# Side-chain preferences of a minibinder against an archaeal histone

The surface that this minibinder covers on its target, an archaeal histone, is largely helical, with leucines, isoleucines and alanines bordered by mostly acidic side chains. Four binder helices lie against it. All structures and outcomes described here are computed, so the comparisons reflect predicted interfaces and no measured affinities.

Target sequence: MIMIKMSELPIAPVTRLIRNAGAERVSDDASQELIRLLEEEAEKIAGKAINLARHAKRKTVTREDIEEATK

Starting binder sequence: HMSLEEIDRKYSNKLENAAKQPMPPELSNQLGKKLAELGDLIAQIKKGPSDDLRAQKEKVIAEIREILKKLFPPAAKIMAAMKADRAMALQ

The two are predicted to dock like this:
């Protein structure tokens, strides 16, 4: 067994959400930009949440860390 | 610590469940209109780049970002939790 999924995100459900939101007639370029925007937002939230956990001397990011990071 | 494989499975399942939720029609329509505007601006920029067109594109992107905060809060949070768990597991 090979761990070939080392860093791929599960983008398929995000793409489905975008398509259901009316992106069916939207160019691939616009759809890719939307996915990039979601990724950027998730990266910002994750960075803040990781810092909150580290400050609290924890090795686990909690739901509360994520909620605080989104404020 | 969860393995990267366990993390990927956990969050893939969460994203799939979020994808099954009904979309608010008003927000869905707003997003669709802005994505069409974005696609038109990208096509115009390809034909003739200008600072004015790029500024219009950035304005539309900012509007889309605000809609996403209302429409996909679970998705952005799920993706953020996944990234955070993966980062902690790699330490």
């Amino acid at each position: 067994m090979i761990m070939i999924k080392m860093s791929e995100l599960p983008i398929a459900p995000v793409t489905r959400l975008i398509r259901n939101a009316g992106a069916e007639r939207v160019s691939d370029d616009a759809s890719q930009e939307l996915i990039r925007l979601l990724e950027e937002e998730a990266e910002k939230i994750a960075g803040k949440a990781i810092n909150l956990a580290r400050h609290a001397k924890r090795k686990t990011v909690t739901r509360e860390d994520i909620e605080e990071a989104t404020k | 610590h969860m393995s990267l494989e366990e993390i990927d499975r956990k969050y893939s399942n969460k994203l799939e469940n979020a994808a099954k939720q009904p979309m608010p029609p008003e927000l869905s329509n707003q997003l669709g209109k802005k994505l069409a505007e974005l696609g038109d601006l990208i096509a115009q920029i390809k034909k003739g780049p200008s600072d004015d067109l790029r500024a219009q594109k950035e304005k539309v992107i900012a509007e889309i970002r605000e809609i996403l905060k209302k429409l996909f809060p679970p998705a952005a949070k799920i993706m953020a939790a996944m990234k955070a768990d993966r980062a902690m597991a790699l330490q």

Each design is compared with the working design, the best variant up to that point. Histone residues are labelled as the target's, and all other residues belong to the binder.

## The central hydrophobic patch and its flanks

Design 1 carries Gly39Ile/Leu68Ile. Gly39, in helix 2, grazes target Ser27 and Ala30, while Leu68, in helix 3, rests on target Leu34 and Leu38. Computed binding is essentially unchanged, and the starting design stays. Ile39 meets target Ala30 and Ile68 adds target Leu37, but contacts lost elsewhere in helix 2 may offset these gains.

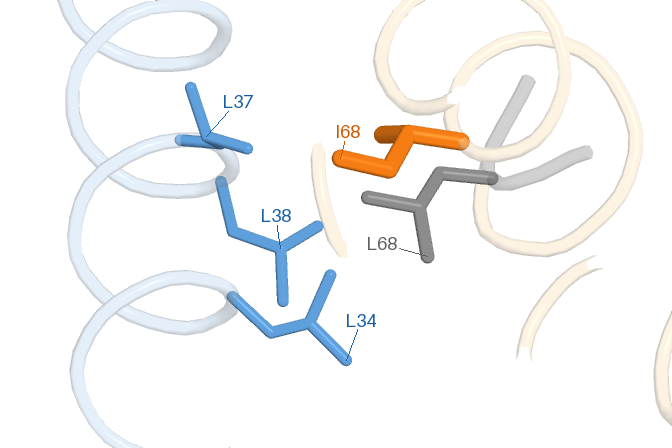
Leu68Ile beside target Leu34, Leu37 and Leu38, with the old side chain gray, the new one orange and target residues blue. In every panel, a dashed line is a polar contact in that particular model; only those that persist from model to model count as bonds in the text.

Design 2, Ser28Lys/Lys83Arg, replaces a serine hydrogen-bonded to the backbone of target Ala21 and a lysine paired with target Glu39 and Glu43. Predicted binding holds level, and neither mutation is kept. Lys28 bonds to the backbone of target Asn20 instead, and Arg83 retains the bridge to target Glu43, suggesting a roughly even exchange.

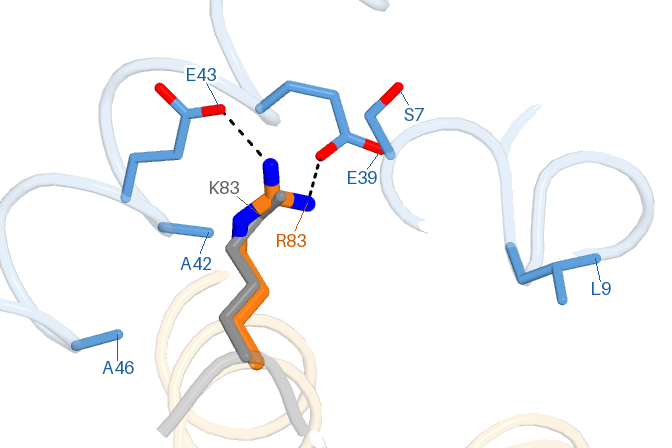
Lys83Arg near target Glu39, Ala42 and Glu43.

Design 3, Gly39Val/Leu68Phe, revisits the glycine near target Ala30 and the leucine on target Leu34 and Leu38. Expected affinity is about the same, leaving the starting design in place. Phe68 finds no new partner, and Val39 gains target Ala30 as binder Leu38 loses it.

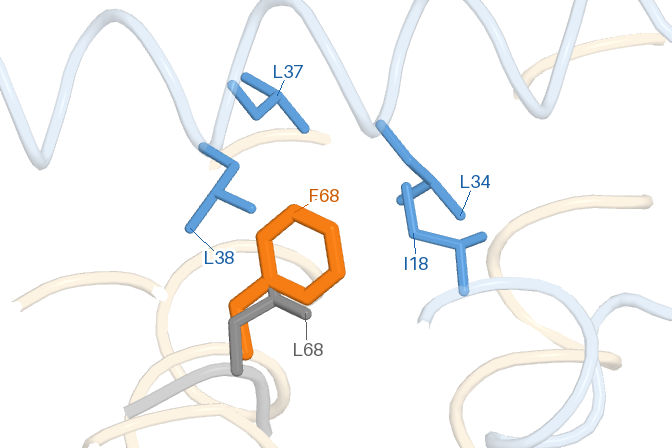
Leu68Phe among target Ile18, Leu34, Leu37 and Leu38.

Design 4, Leu68Met/Arg86Thr, changes the same leucine and a helix 4 arginine with no stable target partner. It is a better predicted binder and becomes the working design. Met68 lies across target Leu37, Leu38 and Glu41, and Ile64 also reaches target Leu37. Flexible methionine may follow this surface more closely, although its effect is not isolated.

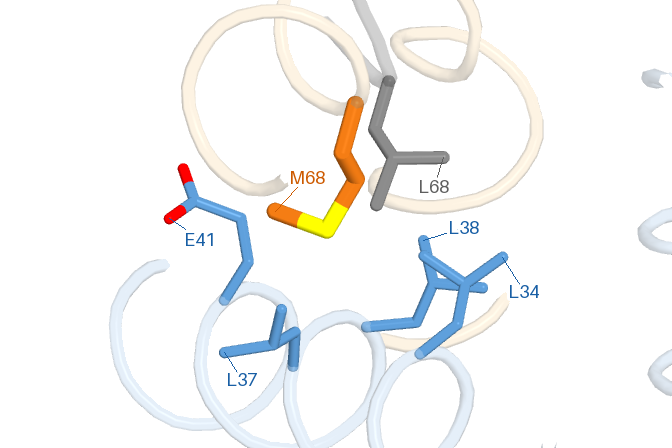
Leu68Met with target Leu34, Leu37, Leu38 and Glu41.

## Helix 4 and the adjoining surfaces

In design 5, Lys69Asn/Ala80Leu, the original lysine skims target Glu41, and the alanine sits against target Ala42, Ile45 and Ala46. Computed binding goes down sharply, and the pair is discarded. No reliable complex is predicted, so crowding by the larger Leu80 is only a plausible explanation.

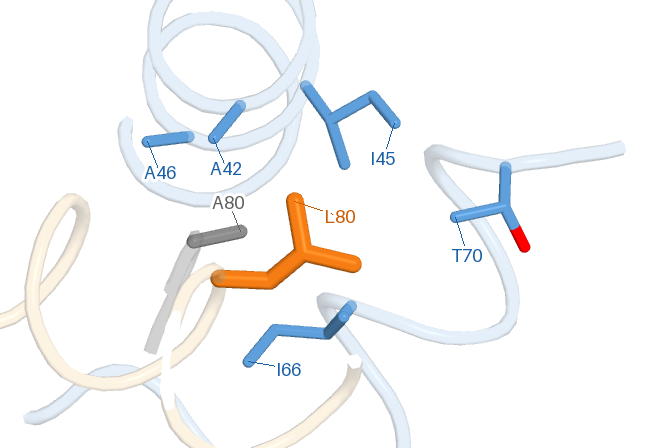
Ala80Leu with target Ala42, Ile45 and Ala46.

Design 6, Ser12Asp/Ala80Arg, alters that alanine along with a helix 1 serine touching target Pro10. It is expected to be a much weaker binder and is dropped. Its placement on the target is uncertain, but a long, charged arginine probably fits poorly where a methyl group sat.

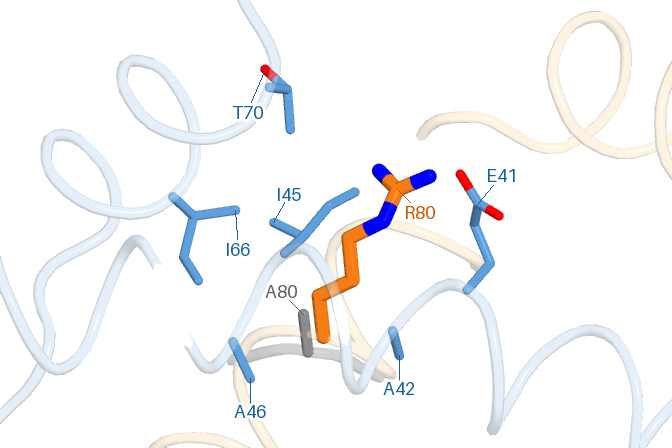
Ala80Arg with target Ala42, Ile45, Ala46 and Ile66.

Design 7 introduces Met82Leu/Ala84Trp, where Met82 contacts target Leu9 and Pro10, and Ala84 contacts target Ile50 and Val61. The result is a far poorer predicted binder, which is set aside. No dependable binding arrangement emerges. Tryptophan may hold helix 4 off the target, though losing Met82 could also matter.

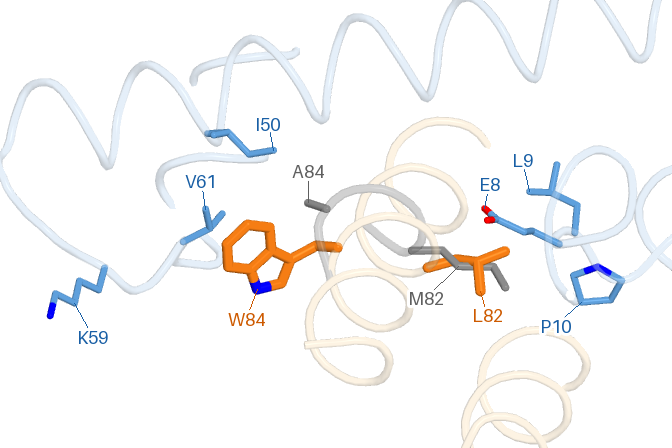
Met82Leu/Ala84Trp near target Leu9, Pro10, Ile50 and Val61.

Design 8, Pro74Glu/Ala76Ser, changes a proline without lasting target contact and an alanine that brushes target Glu41, Ala42 and Ile45. Computed binding goes up, and both mutations are carried forward. The new residues engage the target no more than the old ones, so the contacts do not explain the gain.

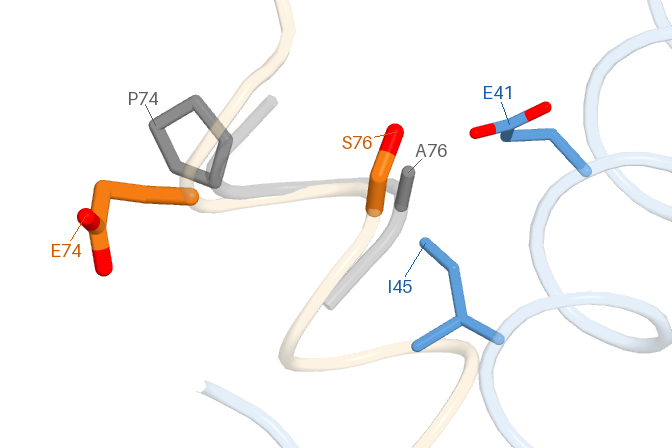
Pro74Glu/Ala76Ser with target Glu41 and Ile45.

## The patch around target Leu17 and the neighbouring helix

In design 9, Ala18Leu/Thr86Arg, Ala18 of helix 1 only just reaches target Leu17, and Thr86 rests on target Met6. The pair is expected to enhance affinity and enters the working design. Leu18 now packs against target Leu17, while the restored Arg86 merely grazes target Glu8. Added hydrophobic burial is a likely reason, though the two effects cannot be separated.

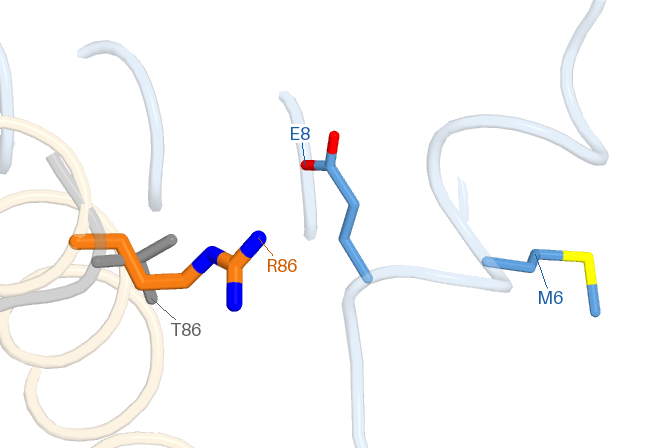
Thr86Arg near target Met6 and Glu8.

Design 10 is Arg65Leu/Phe72Ile. Arg65 touches target Leu37 and forms a salt bridge with target Glu40, while the loop residue Phe72 spans target Leu17, Ala21 and Leu38. Computed binding goes down, so the working design stands. Leu65 cannot form the bridge, and Ile72 reaches only target Leu17. Either loss could contribute.

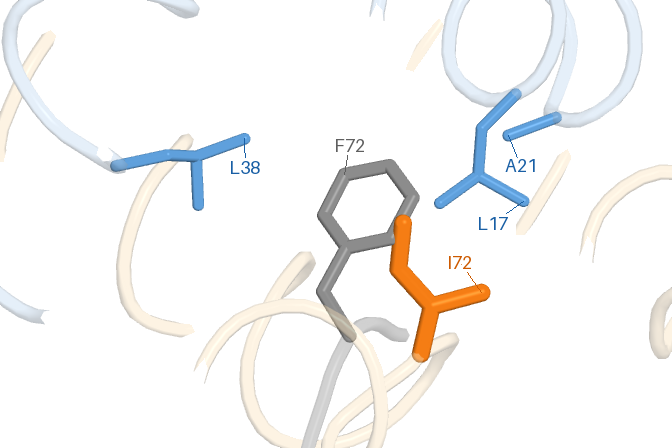
Phe72Ile with target Leu17, Ala21 and Leu38.

Design 11, Glu16Leu/Ala80Glu, replaces a glutamate that touches target Pro13 and pairs with target Arg16, plus the alanine facing target Ala42, Ile45 and Ala46. A much poorer predicted binder results and is rejected. The complex cannot be modelled with confidence. Removing a salt bridge may hurt, as may forcing a carboxylate into a tight nonpolar site.

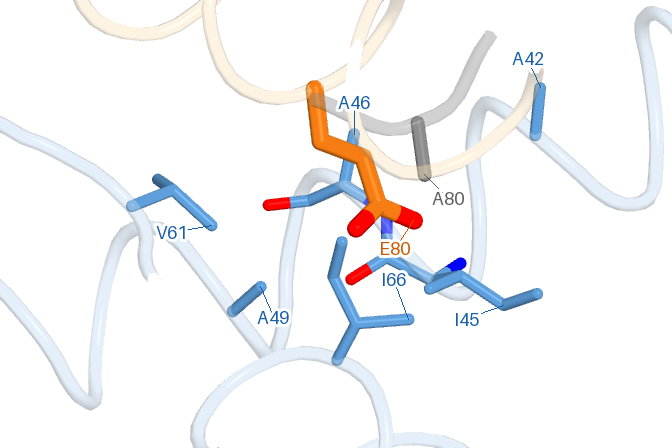
Ala80Glu with target Ala42, Ile45, Ala46 and Ala49.

Design 12 carries Ser76Leu/Leu90Ala. Ser76 lightly touches target Leu38, Glu41, Ala42 and Ile45, whereas Leu90 has no consistent partner. This variant is expected to be a stronger binder and becomes the working design. Leu76 settles on target Leu38 and Glu41, and Phe72 gains target Ile18. The hydrophobic contact appears to broaden, although an indirect effect of Ala90 remains possible.

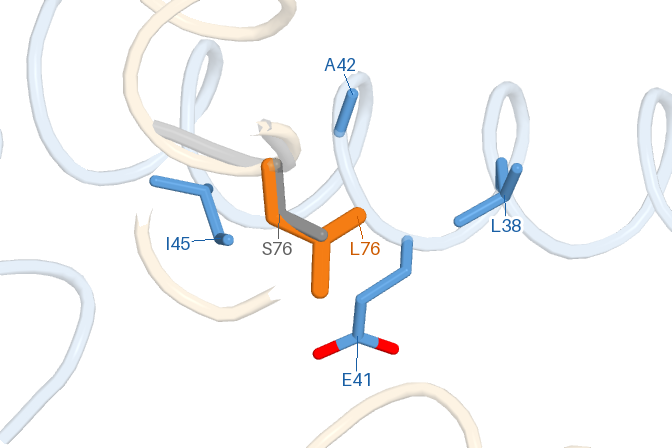
Ser76Leu beside target Leu38, Glu41, Ala42 and Ile45.

Design 13, Ser28Lys/Leu71Trp, changes residues that both lie on target Ala21, with the serine also bonding to its backbone. The mutations are expected to reduce affinity greatly and are not retained. Lys28 touches target Ala21 and Gly22 without that bond, and Trp71 finds no stable contact. Since design 2 tolerates Lys28, the bulky tryptophan is the likelier cause, though the backgrounds differ.

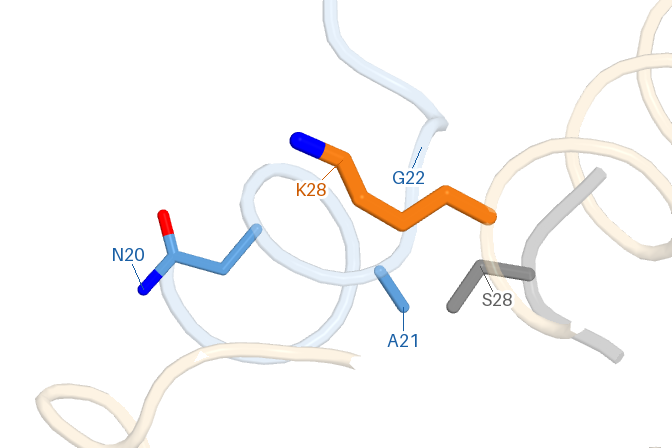
Ser28Lys near target Asn20, Ala21 and Gly22.

Design 14, Leu71Ile/Phe72Arg, alters the same leucine and the phenylalanine covering target Leu17, Ile18, Ala21 and Leu38. It is a poorer predicted binder and is dropped. Ile71 loses steady contact and Arg72 keeps only target Leu17, which, as in design 10, suggests that the aromatic ring covers this nonpolar patch better.

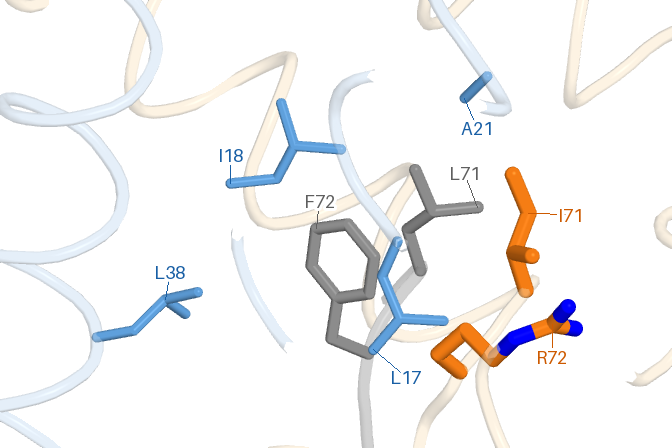
Leu71Ile/Phe72Arg with target Leu17, Ile18, Ala21 and Leu38.

## The acidic border and nearby packing

In design 15, Leu38Val/Ile61Met, binder Leu38 starts against target Ala30 and Glu33, and Ile61 against target Leu37. Computed binding scarcely moves, and the pair is not adopted. The shorter Val38 gives up target Glu33 while Met61 picks it up, perhaps compensating.

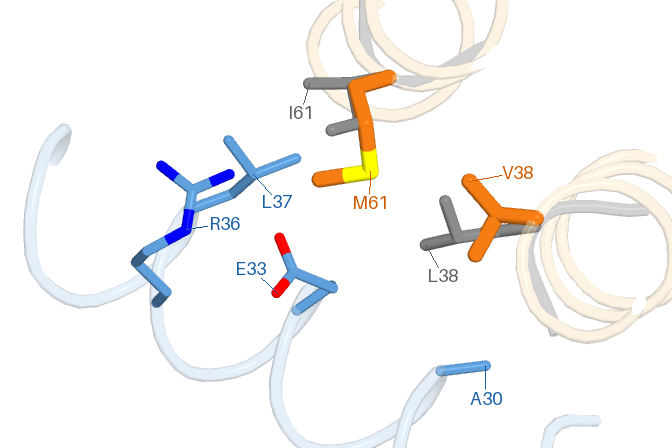
Leu38Val/Ile61Met with target Ala30, Glu33 and Leu37.

Design 16 introduces Leu76Ala/Lys77Asp. Leu76 rests on target Leu38 and Glu41, and Lys77 runs along target Ile66, Glu67 and Thr70, pairing with the glutamate. Computed binding goes down steeply, and the working design is unchanged. Ala76 makes only glancing contacts, and Asp77 retains just target Ile66. Lost packing and a reversed charge near target Glu67 probably combine.

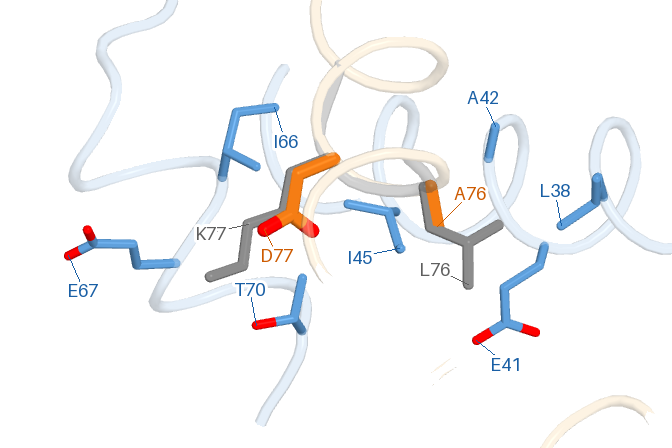
Leu76Ala/Lys77Asp with target Leu38, Glu41, Ile66, Glu67 and Thr70.

Design 17, Lys57His/Arg65Leu, replaces a helix 3 lysine lacking a steady partner and the arginine paired with target Glu40. It is expected to be a weaker binder and is not kept. His57 hydrogen-bonds to target Glu33, and Leu65 meets target Leu37 and Glu41. These additions apparently fail to replace the salt bridge, which design 10 also loses.

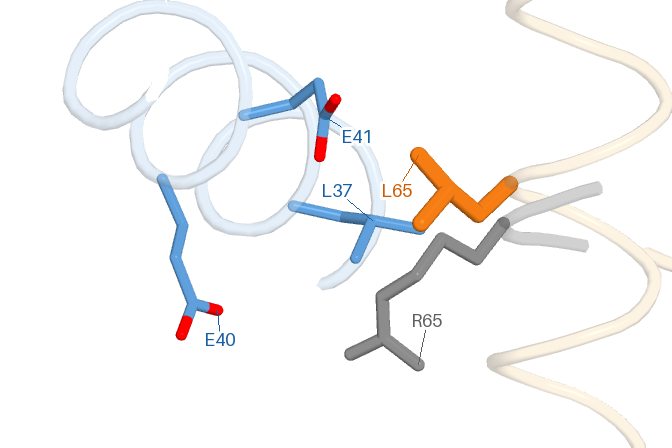
Arg65Leu near target Leu37, Glu40 and Glu41.

Design 18 is Leu35Ala/Lys46Arg, both in helix 2. Leu35 contacts target Ala23, Val26, Ala30 and Leu34, and Lys46 pairs with target Asp29. Predicted affinity stays about level, and the working design remains. Arg46 preserves the salt bridge, and Ala35 still reaches target Val26 and Leu34, which may suffice.

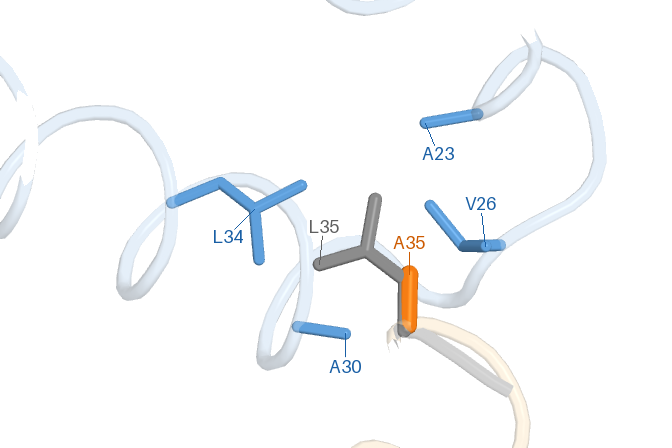
Leu35Ala with target Ala23, Val26, Ala30 and Leu34.

## The interface as a whole

Design 12 is the best overall and a far better predicted binder than the start, from which it differs by Ala18Leu/Leu68Met/Pro74Glu/Ala76Leu/Leu90Ala.

Final binder sequence: HMSLEEIDRKYSNKLENLAKQPMPPELSNQLGKKLAELGDLIAQIKKGPSDDLRAQKEKVIAEIREIMKKLFPEALKIMAAMKADRAMAAQ

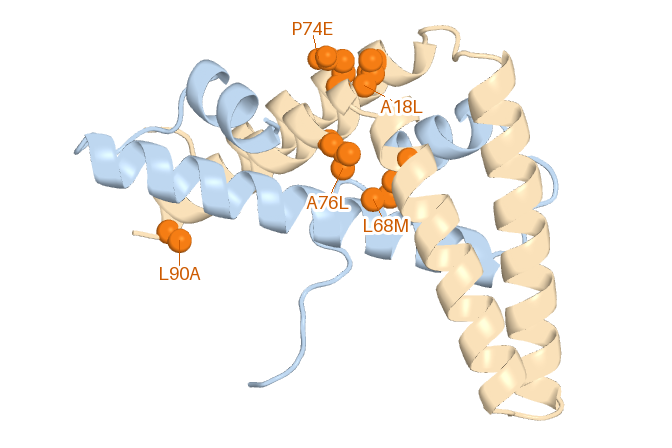
The final complex, with the target pale blue, the binder pale orange and side chains that differ from the start as orange spheres.

Because the mutations come in pairs, preferences at single positions remain inferences. The predictions favor broad hydrophobic coverage of target Leu17, Ala21, Leu37 and Leu38, supplied by leucines at binder positions 18, 71 and 76, methionine at 68 and phenylalanine at 72. They also favor positive side chains at 65 and 77, opposite target Glu40 and Glu67. Positions 35, 38 and 39 in helix 2 appear more forgiving, as do exchanges of lysine for arginine at 46 and 83.

Where helix 4 approaches the target closely, the predictions favor alanine at 80 and 84, since every design that enlarges either has much weaker computed binding. The changes to avoid are therefore added bulk at those sites, tryptophan at 71, loss of the ring at 72, and removal or reversal of the positive charges at 65 and 77.